The target is retinoid-binding protein 7 from therian mammals, a member of the intracellular lipid-binding protein family.

Target sequence: MPADLSGTWNLLSSDNFEGYMLALGIDFATRKIAKLLKPQKVIEQNGDSFTIQTCSSLRNYLVKFKVGEEFEEDNKGLDNRKCTSLVTWENDKLTCVQRGEKKNRGWSHWIEGDQLHLEMFCEGQVCKQTFQRA

The site is a mostly helical patch with adjoining loops, and the design that addresses it is an 88-residue minibinder.

Starting binder: SEREEAIEVLEEVENNPEISARKLYTALVFLVEELARQGLISEDERDRFMREANEIARNAGNYSSDELRRLLKRIIRRLIELLRRSLQ

Structure prediction before any mutation:
């Protein structure tokens, strides 16, 4: 039975977000602003269908997908790249591969205890974040 | 601490010799607003820093790009000093 990631989640910790942003080619000023942000993540999960929103004072980002079905992802507002993305369950981790210009790009979300964990990866950089329920 | 993280970010922005005046102003305005939203500076402090930044921007035609960067970095230095006093 897959994990239920639904909820409203507040950022608790972030590691190497700058390295991840550098790999994506995010400019200096945006990276420094982004390091201080405390985004809220809202996950709506209904069966295999997900809506994940990441909300901050700088930008709101939303992605919708169904597990197992490729979708076109527009990263407008982040690095502005388009990806052909696929989300699958890998054990208890919801894992996305984002195919496009950047290699080894993707993420994983999972629950451990009371916390939501996120790893984001791009070209050898890994950012790890933790969230607590709002 | 959140204040220490903010100081580190502000120092990195202040010490970047390549940042344009326009990007520096935009970053400063966002950082002042975000620090206030997080409660790291008061609303009165936010208003003061915003007034200073906006006065420089309103008079931008009176300055070279280098002068604009120096004036905006002076505001950043004062913001850093404010945050450091709060740690004591």

At this site the target offers the hydrophobic side chains of Phe28, Ala29, Ile33, Leu36 and Leu37, the positive charges of Lys32, Lys35 and Lys38, and the hydroxyl of Ser57. The binder meets them with its first two helices and the connecting loop. All structures here are models, and each gain, loss or tie in binding is computed rather than measured.

What does E5H do in the binder's first helix? Its predicted effect is positive, and the variant becomes the running best. Glu5 only grazes target Leu36 and Lys38, whereas His5 hydrogen-bonds to the backbone of target Lys35 and rests against Leu36. Binder Glu34 and Leu35 also gain contact with that leucine, while Val9 loses it. A ring that can both pack and hydrogen-bond probably offers more here than an unpaired carboxylate.

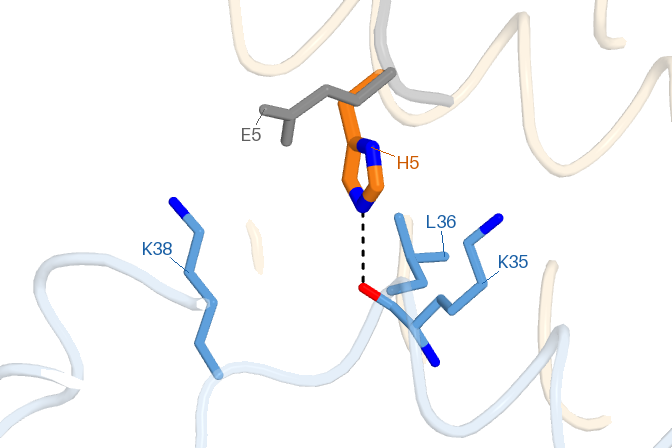
E5H beside target Lys35, Leu36 and Lys38, with the old side chain in gray, the new one in orange and target residues in blue. Throughout, dashed lines are the polar contacts of just the one model drawn; the discussion ignores those that don't recur across predictions.

How does F30G, in the second helix, compare? It scores above the running best and is carried forward with His5. Phe30 lies against target Ile33 and Leu58, while Gly30 hardly reaches Ile33. Binder Val13 and Ala27 now meet target Phe28, and Thr26 meets target Ala29, although Glu12 stops packing against target Lys32. Removing the ring may let the helices settle closer to this end of the site.

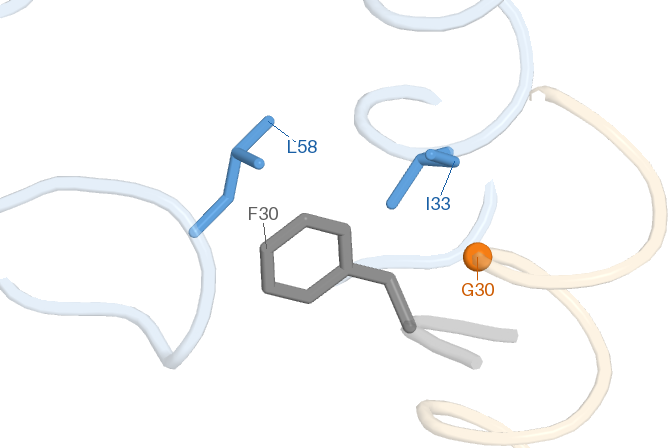
F30G with target Ile33 and Leu58.

Does E18N, in the binder's loop, make a difference? The score is about the same, so the running best stays. Neither glutamate nor asparagine keeps a steady contact with the target, which is consistent with the charge being dispensable here.

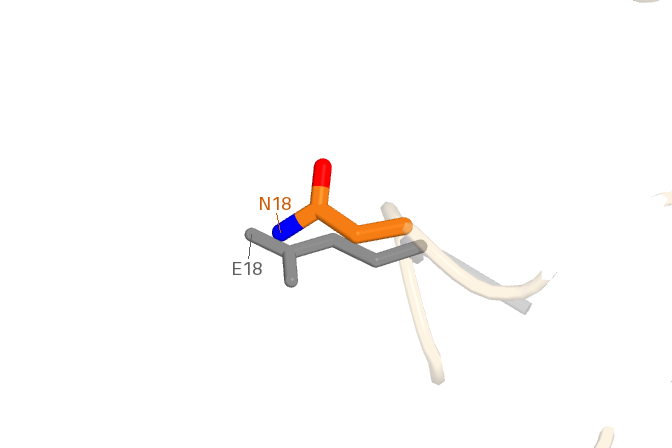
E18N, with no target residue close enough to be drawn.

What follows when E12D shortens an acid in the first helix? The predicted effect is neutral, and Glu12 is retained. Glutamate forms salt bridges with target Lys32 and Lys35, while aspartate keeps only the bridge to Lys32. Both sit near the like charge of target Glu18. The bridge to Lys35 appears to add little overall.

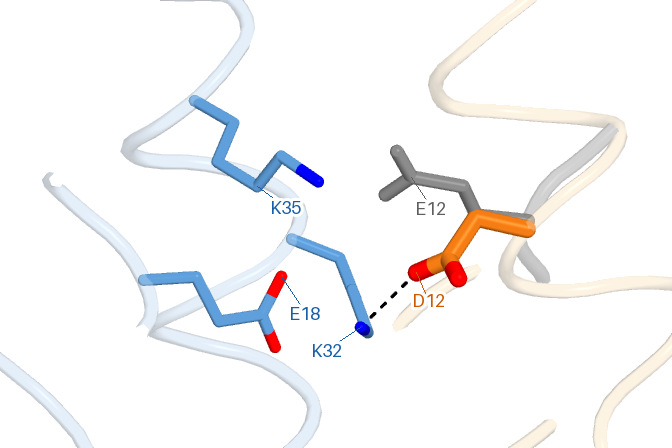
E12D among target Glu18, Lys32 and Lys35.

How does E12Q/E34D fare, with a substitution in each helix? It is a far poorer predicted binder and is dropped. In the running best, Glu12 pairs with the target lysines, while Glu34 lies along target Leu36 and Leu37 and hydrogen-bonds to Ser57. The variant cannot be placed reliably, so its contacts are unknown. Aspartate may be too short for the role of Glu34, but this round alone cannot separate the substitutions.

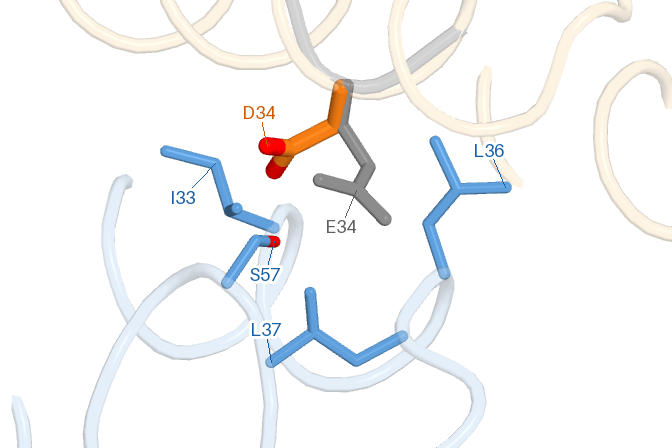
E34D, with the variant laid onto the earlier design's pose, near target Ile33, Leu36, Leu37 and Ser57.

What comes of A27L in the second helix? It scores level with the running best and is not kept. Ala27 touches target Phe28 and Ala29, and leucine reaches Lys32 and Ile33 as well. Binder Glu12 regains packing against target Lys32, but Thr26, Leu31 and Arg37 lose their respective contacts with target Ala29, Leu36 and Ser57. The gains and losses plausibly cancel.

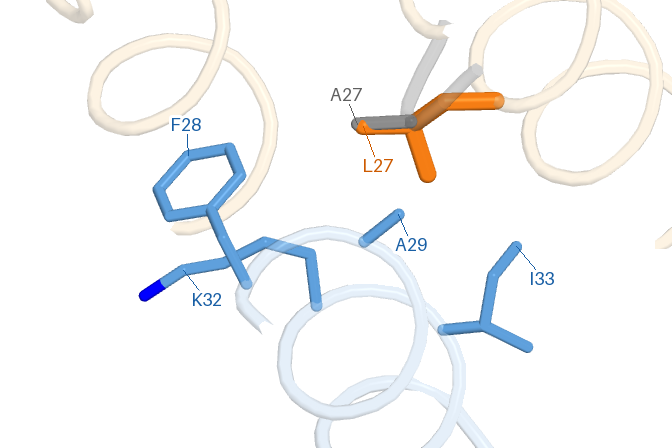
A27L with target Phe28, Ala29, Lys32 and Ile33.

What is the effect of I19M in the binder's loop? The variant is inferior by the score, so Ile19 stays. Both side chains rest on target Phe28, and the contacts do not explain the loss. Branched isoleucine may hold its place against the ring better than flexible methionine.

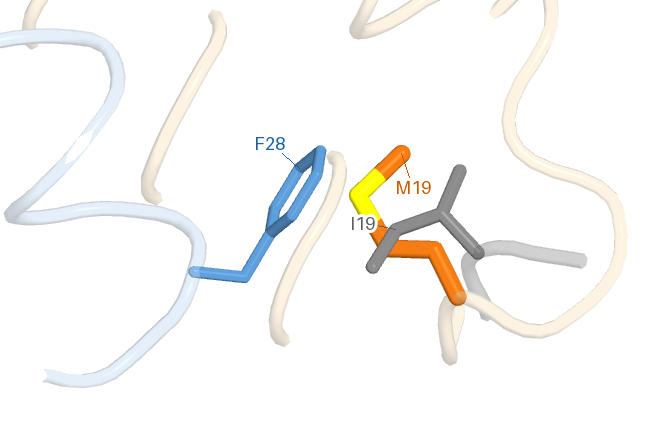
I19M beside target Phe28.

And I19F, with an aromatic ring at the same position? It scores below the running best and is set aside. Phe19 keeps the contact with target Phe28, which binder Lys23 now touches too. Since methionine also falls short, the loop may have little room for a side chain longer than isoleucine.

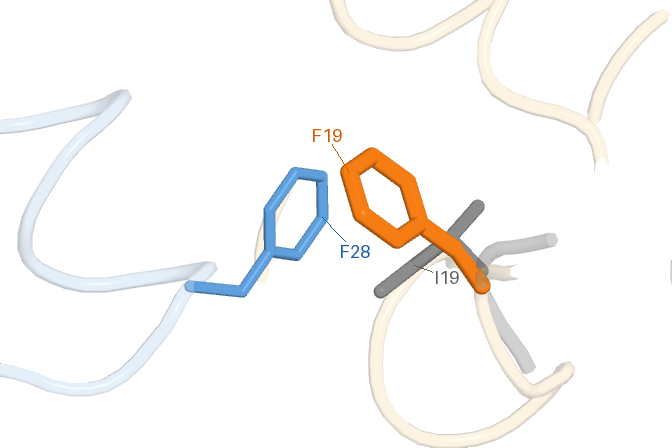
I19F beside target Phe28.

What happens with V9E/L31Y, which alters both helices? The predicted effect is strongly negative, and neither substitution is kept. Binder Val9 had lain against target Lys32 and Lys35, and Leu31 against target Lys32, Ile33 and Leu36. No trustworthy arrangement emerges for the variant. A charge or a bulky phenol could each disturb this largely nonpolar packing, and the cause cannot be assigned to just one.

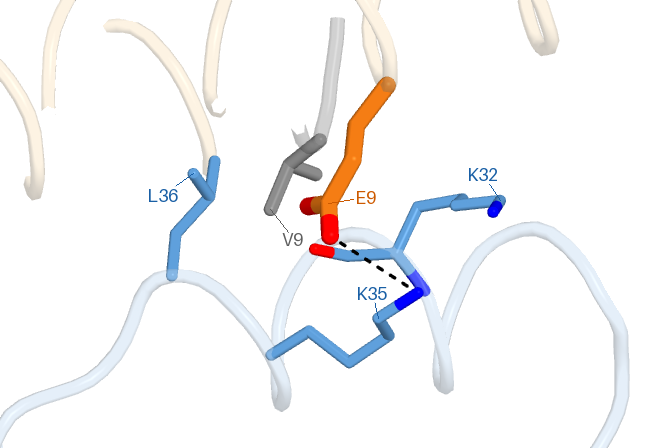
V9E with target Lys32, Lys35 and Leu36.

How does the charge reversal E34K affect the second helix's part of the interface? The design scores far below the running best and is discarded. Lys34 still touches target Leu36 and hydrogen-bonds to Ser57, but gives up Leu37. Binder Glu2, Val9 and Arg37 also lose contacts with target Lys38, Lys35 and Ser57, respectively. A positive charge probably sits badly beside binder Arg37 and opposite a lysine-rich site.

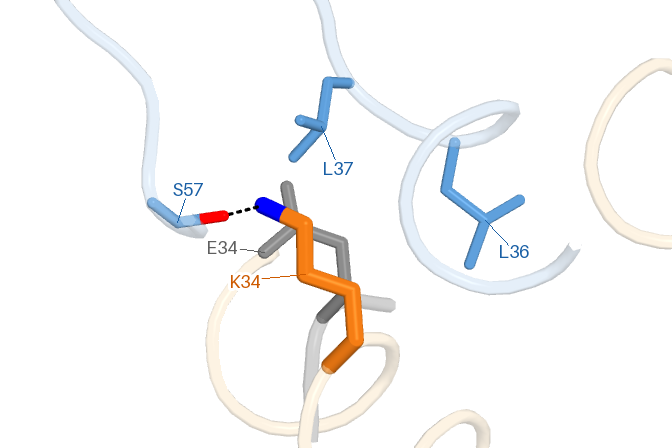
E34K with target Leu36, Leu37 and Ser57.

Where does E12Q/I19T land? It roughly ties with the running best, which is unchanged. Gln12 replaces the salt bridges to target Lys32 and Lys35 with hydrogen bonds and removes the like-charge pairing with target Glu18. Thr19, branched like isoleucine, stays on target Phe28, joined by binder Lys23. Both substitutions seem tolerable, barring compensation, which points toward E34D as the trouble in E12Q/E34D.

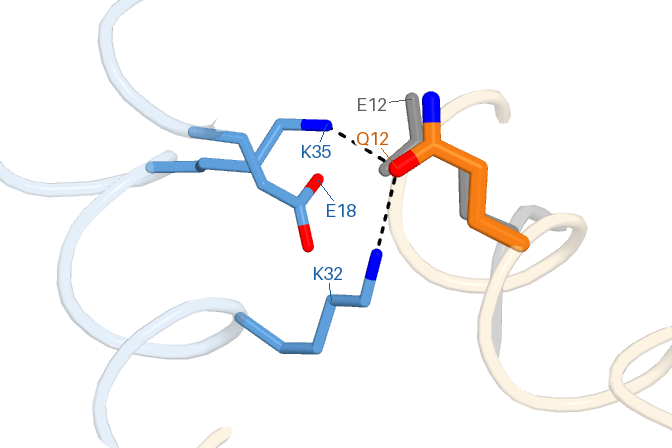
E12Q among target Glu18, Lys32 and Lys35.

What if G30I puts a side chain back at binder position 30? The result is a poorer predicted binder, and glycine stays. Ile30 recovers the contacts that phenylalanine had with target Ile33 and Leu58, but binder Val13 leaves target Phe28, Thr26 leaves target Ala29, and Glu2 no longer lies against target Lys38. This partly reverses F30G and supports the idea that bulk here holds other parts of the interface apart.

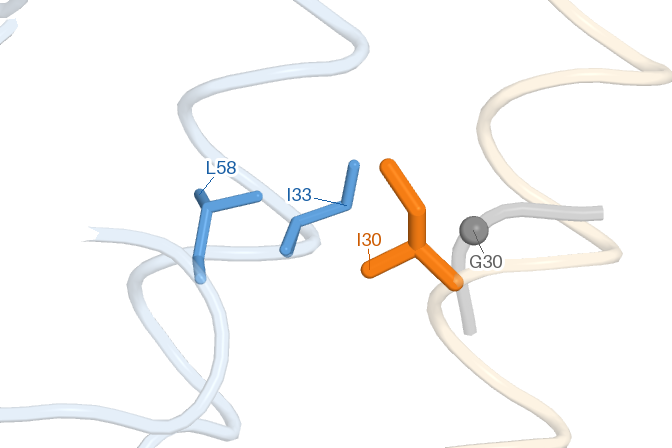
G30I with target Ile33 and Leu58.

How does E34Q, an amide in place of the acid, compare? The score is essentially unchanged, and Glu34 remains. Gln34 preserves the contacts with target Leu36, Leu37 and Ser57 and adds Ile33, while binder Arg37 loses its hydrogen bond to that serine. The position seems to need glutamate's length and a polar tip more than a negative charge.

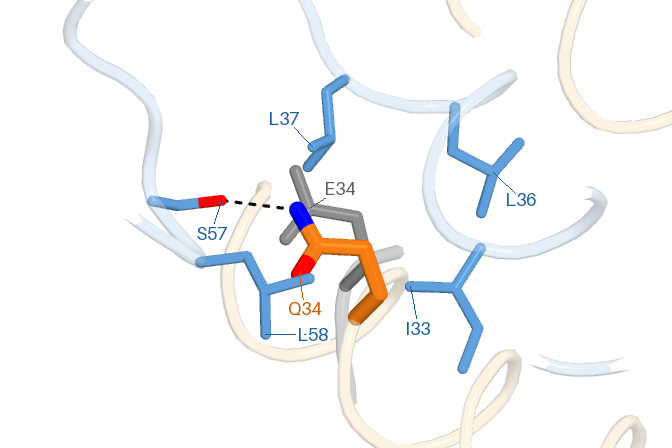
E34Q with target Ile33, Leu36, Leu37, Ser57 and Leu58.

What does V13Y do in the first helix? It is far inferior by the score and is not adopted. Val13 fits against target Phe28 and Lys32, whereas the tyrosine variant has no dependable placement on the target. A likely reading is that the space suits a small side chain and cannot take a phenol ring.

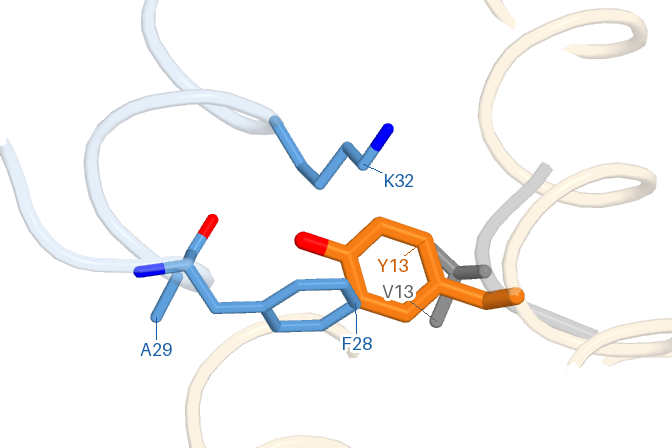
V13Y, with the variant laid onto the earlier design's pose, near target Phe28, Ala29 and Lys32.

How does the binder's loop respond to N16W? The predicted effect is negligible, so Asn16 stays. Asparagine only brushes target Phe28, while tryptophan lies against both Phe28 and Lys32. Binder Val9 meanwhile loses target Lys35. There seems to be room for a large ring here, though no net reward for it.

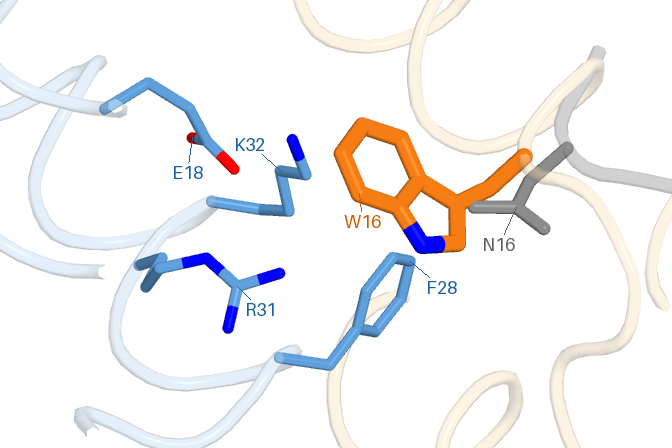
N16W with target Glu18, Phe28, Arg31 and Lys32.

What about Q38D, farther along the second helix? It scores on a par with the running best and is not carried forward. Gln38 donates a hydrogen bond to the backbone of target Leu36. Aspartate cannot do so and only skims target Leu36 and Lys38. The bond may matter little, or attraction to the lysine may offset its loss.

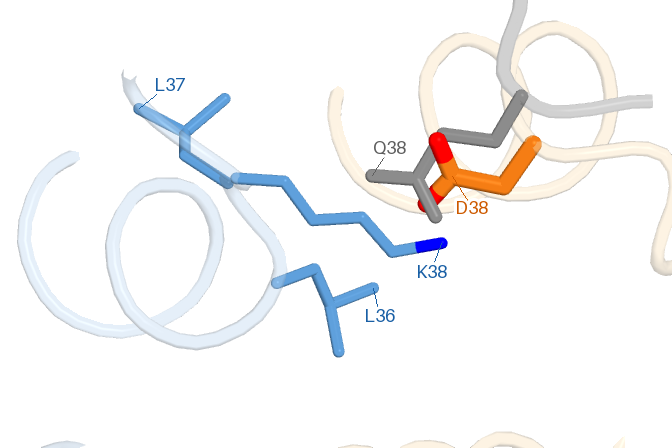
Q38D with target Leu36, Leu37 and Lys38.

What results from H5D/L31F? The predicted effect is negative, and the running best stands. Asp5 lacks the histidine's hydrogen bond to the backbone of target Lys35 and scarcely touches Leu36. Phe31 meets target Lys32, Ile33 and Leu36 as leucine did, but nearby packing shifts: binder Ala27 trades target Phe28 for Ile33, Thr26 loses target Ala29, and Leu35 loses target Leu36. The missing bond, the larger ring or both could be responsible.

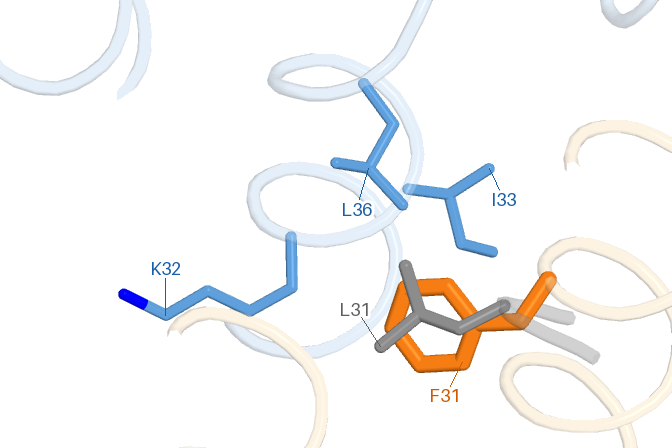
L31F with target Lys32, Ile33 and Leu36.

How does I19F/E34T perform? It is a much poorer predicted binder and is dropped. Phe19 stays on target Phe28. Thr34 keeps target Leu36 but loses Leu37 and the hydrogen bond to Ser57, and binder Arg37 also lets go of that serine. Because I19F alone costs less, the short threonine probably adds to the loss.

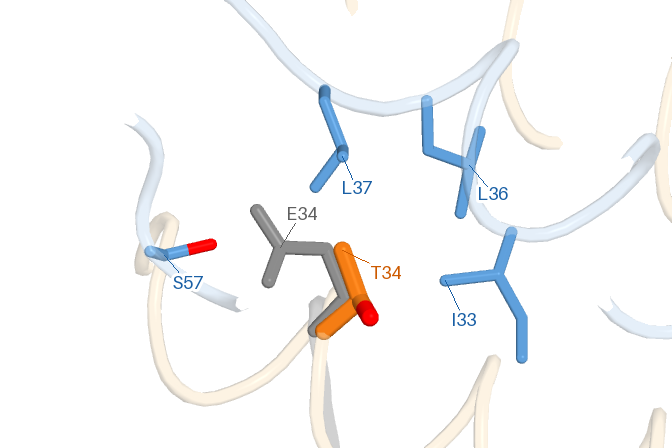
E34T with target Ile33, Leu36, Leu37 and Ser57.

What does V9I/K23Q do, with one substitution in each helix? It is superior by the score and becomes the running best. Ile9 keeps valine's contacts with target Lys32 and Lys35 and extends to Leu36. Where Lys23 hardly met target Phe28 and Ala29, Gln23 hydrogen-bonds to the backbone of both and lies against Phe28, although binder Ala27 loses that residue. Fuller packing and new hydrogen bonds could each help, and no round isolates either substitution.

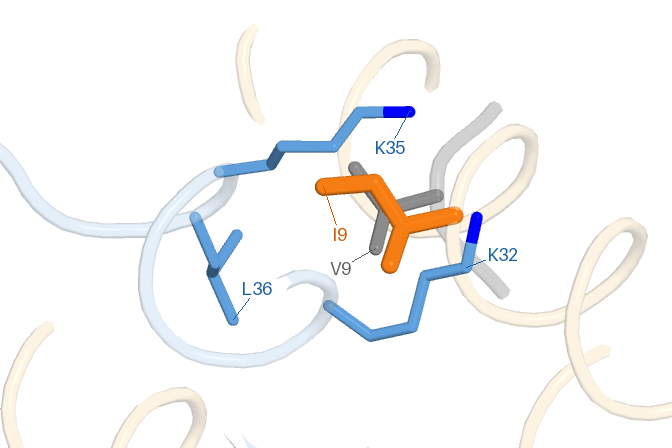
V9I with target Lys32, Lys35 and Leu36.

The best design overall therefore carries E5H/V9I/K23Q/F30G. It scores far above the starting binder, and its interface is predicted with confidence.

Final binder: SEREHAIEILEEVENNPEISARQLYTALVGLVEELARQGLISEDERDRFMREANEIARNAGNYSSDELRRLLKRIIRRLIELLRRSLQ

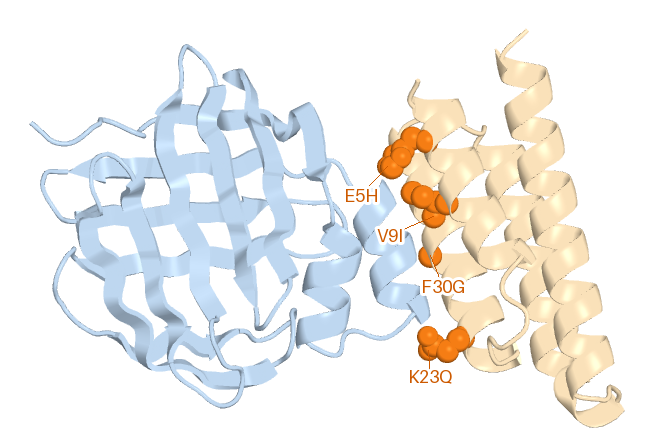
The final complex, with the target in pale blue, the binder in pale orange and the side chains that differ from the start as orange spheres.

Against this target, the predictions favor modestly sized hydrophobic side chains at the center of the interface. Binder Ile9, Val13 and Leu31 cover target Phe28, Ile33, Leu36 and the stems of Lys32 and Lys35. A compact, branched residue suits binder position 19, beside target Phe28, and glycine is preferred at position 30, apparently because it lets its neighbors approach.

Around that center, the predictions favor hydrogen bonds. Binder His5 reaches the target's backbone, as does Gln23, whose benefit is seen only together with Ile9. Position 34 does best with glutamate or glutamine, long enough to cross target Leu36 and Leu37 and bond to Ser57. Position 12 accepts an acid or an amide facing the target lysines, and positions 16, 18, 27 and 38 tolerate the substitutions tried without gain.

The predictions disfavor bulk at binder positions 13 and 30, methionine or phenylalanine at 19, and lysine at 34. Short residues at 34, acids at 5 or 9 in place of histidine or valine, and aromatic rings at 31 are also suspect, though that evidence comes only from paired substitutions.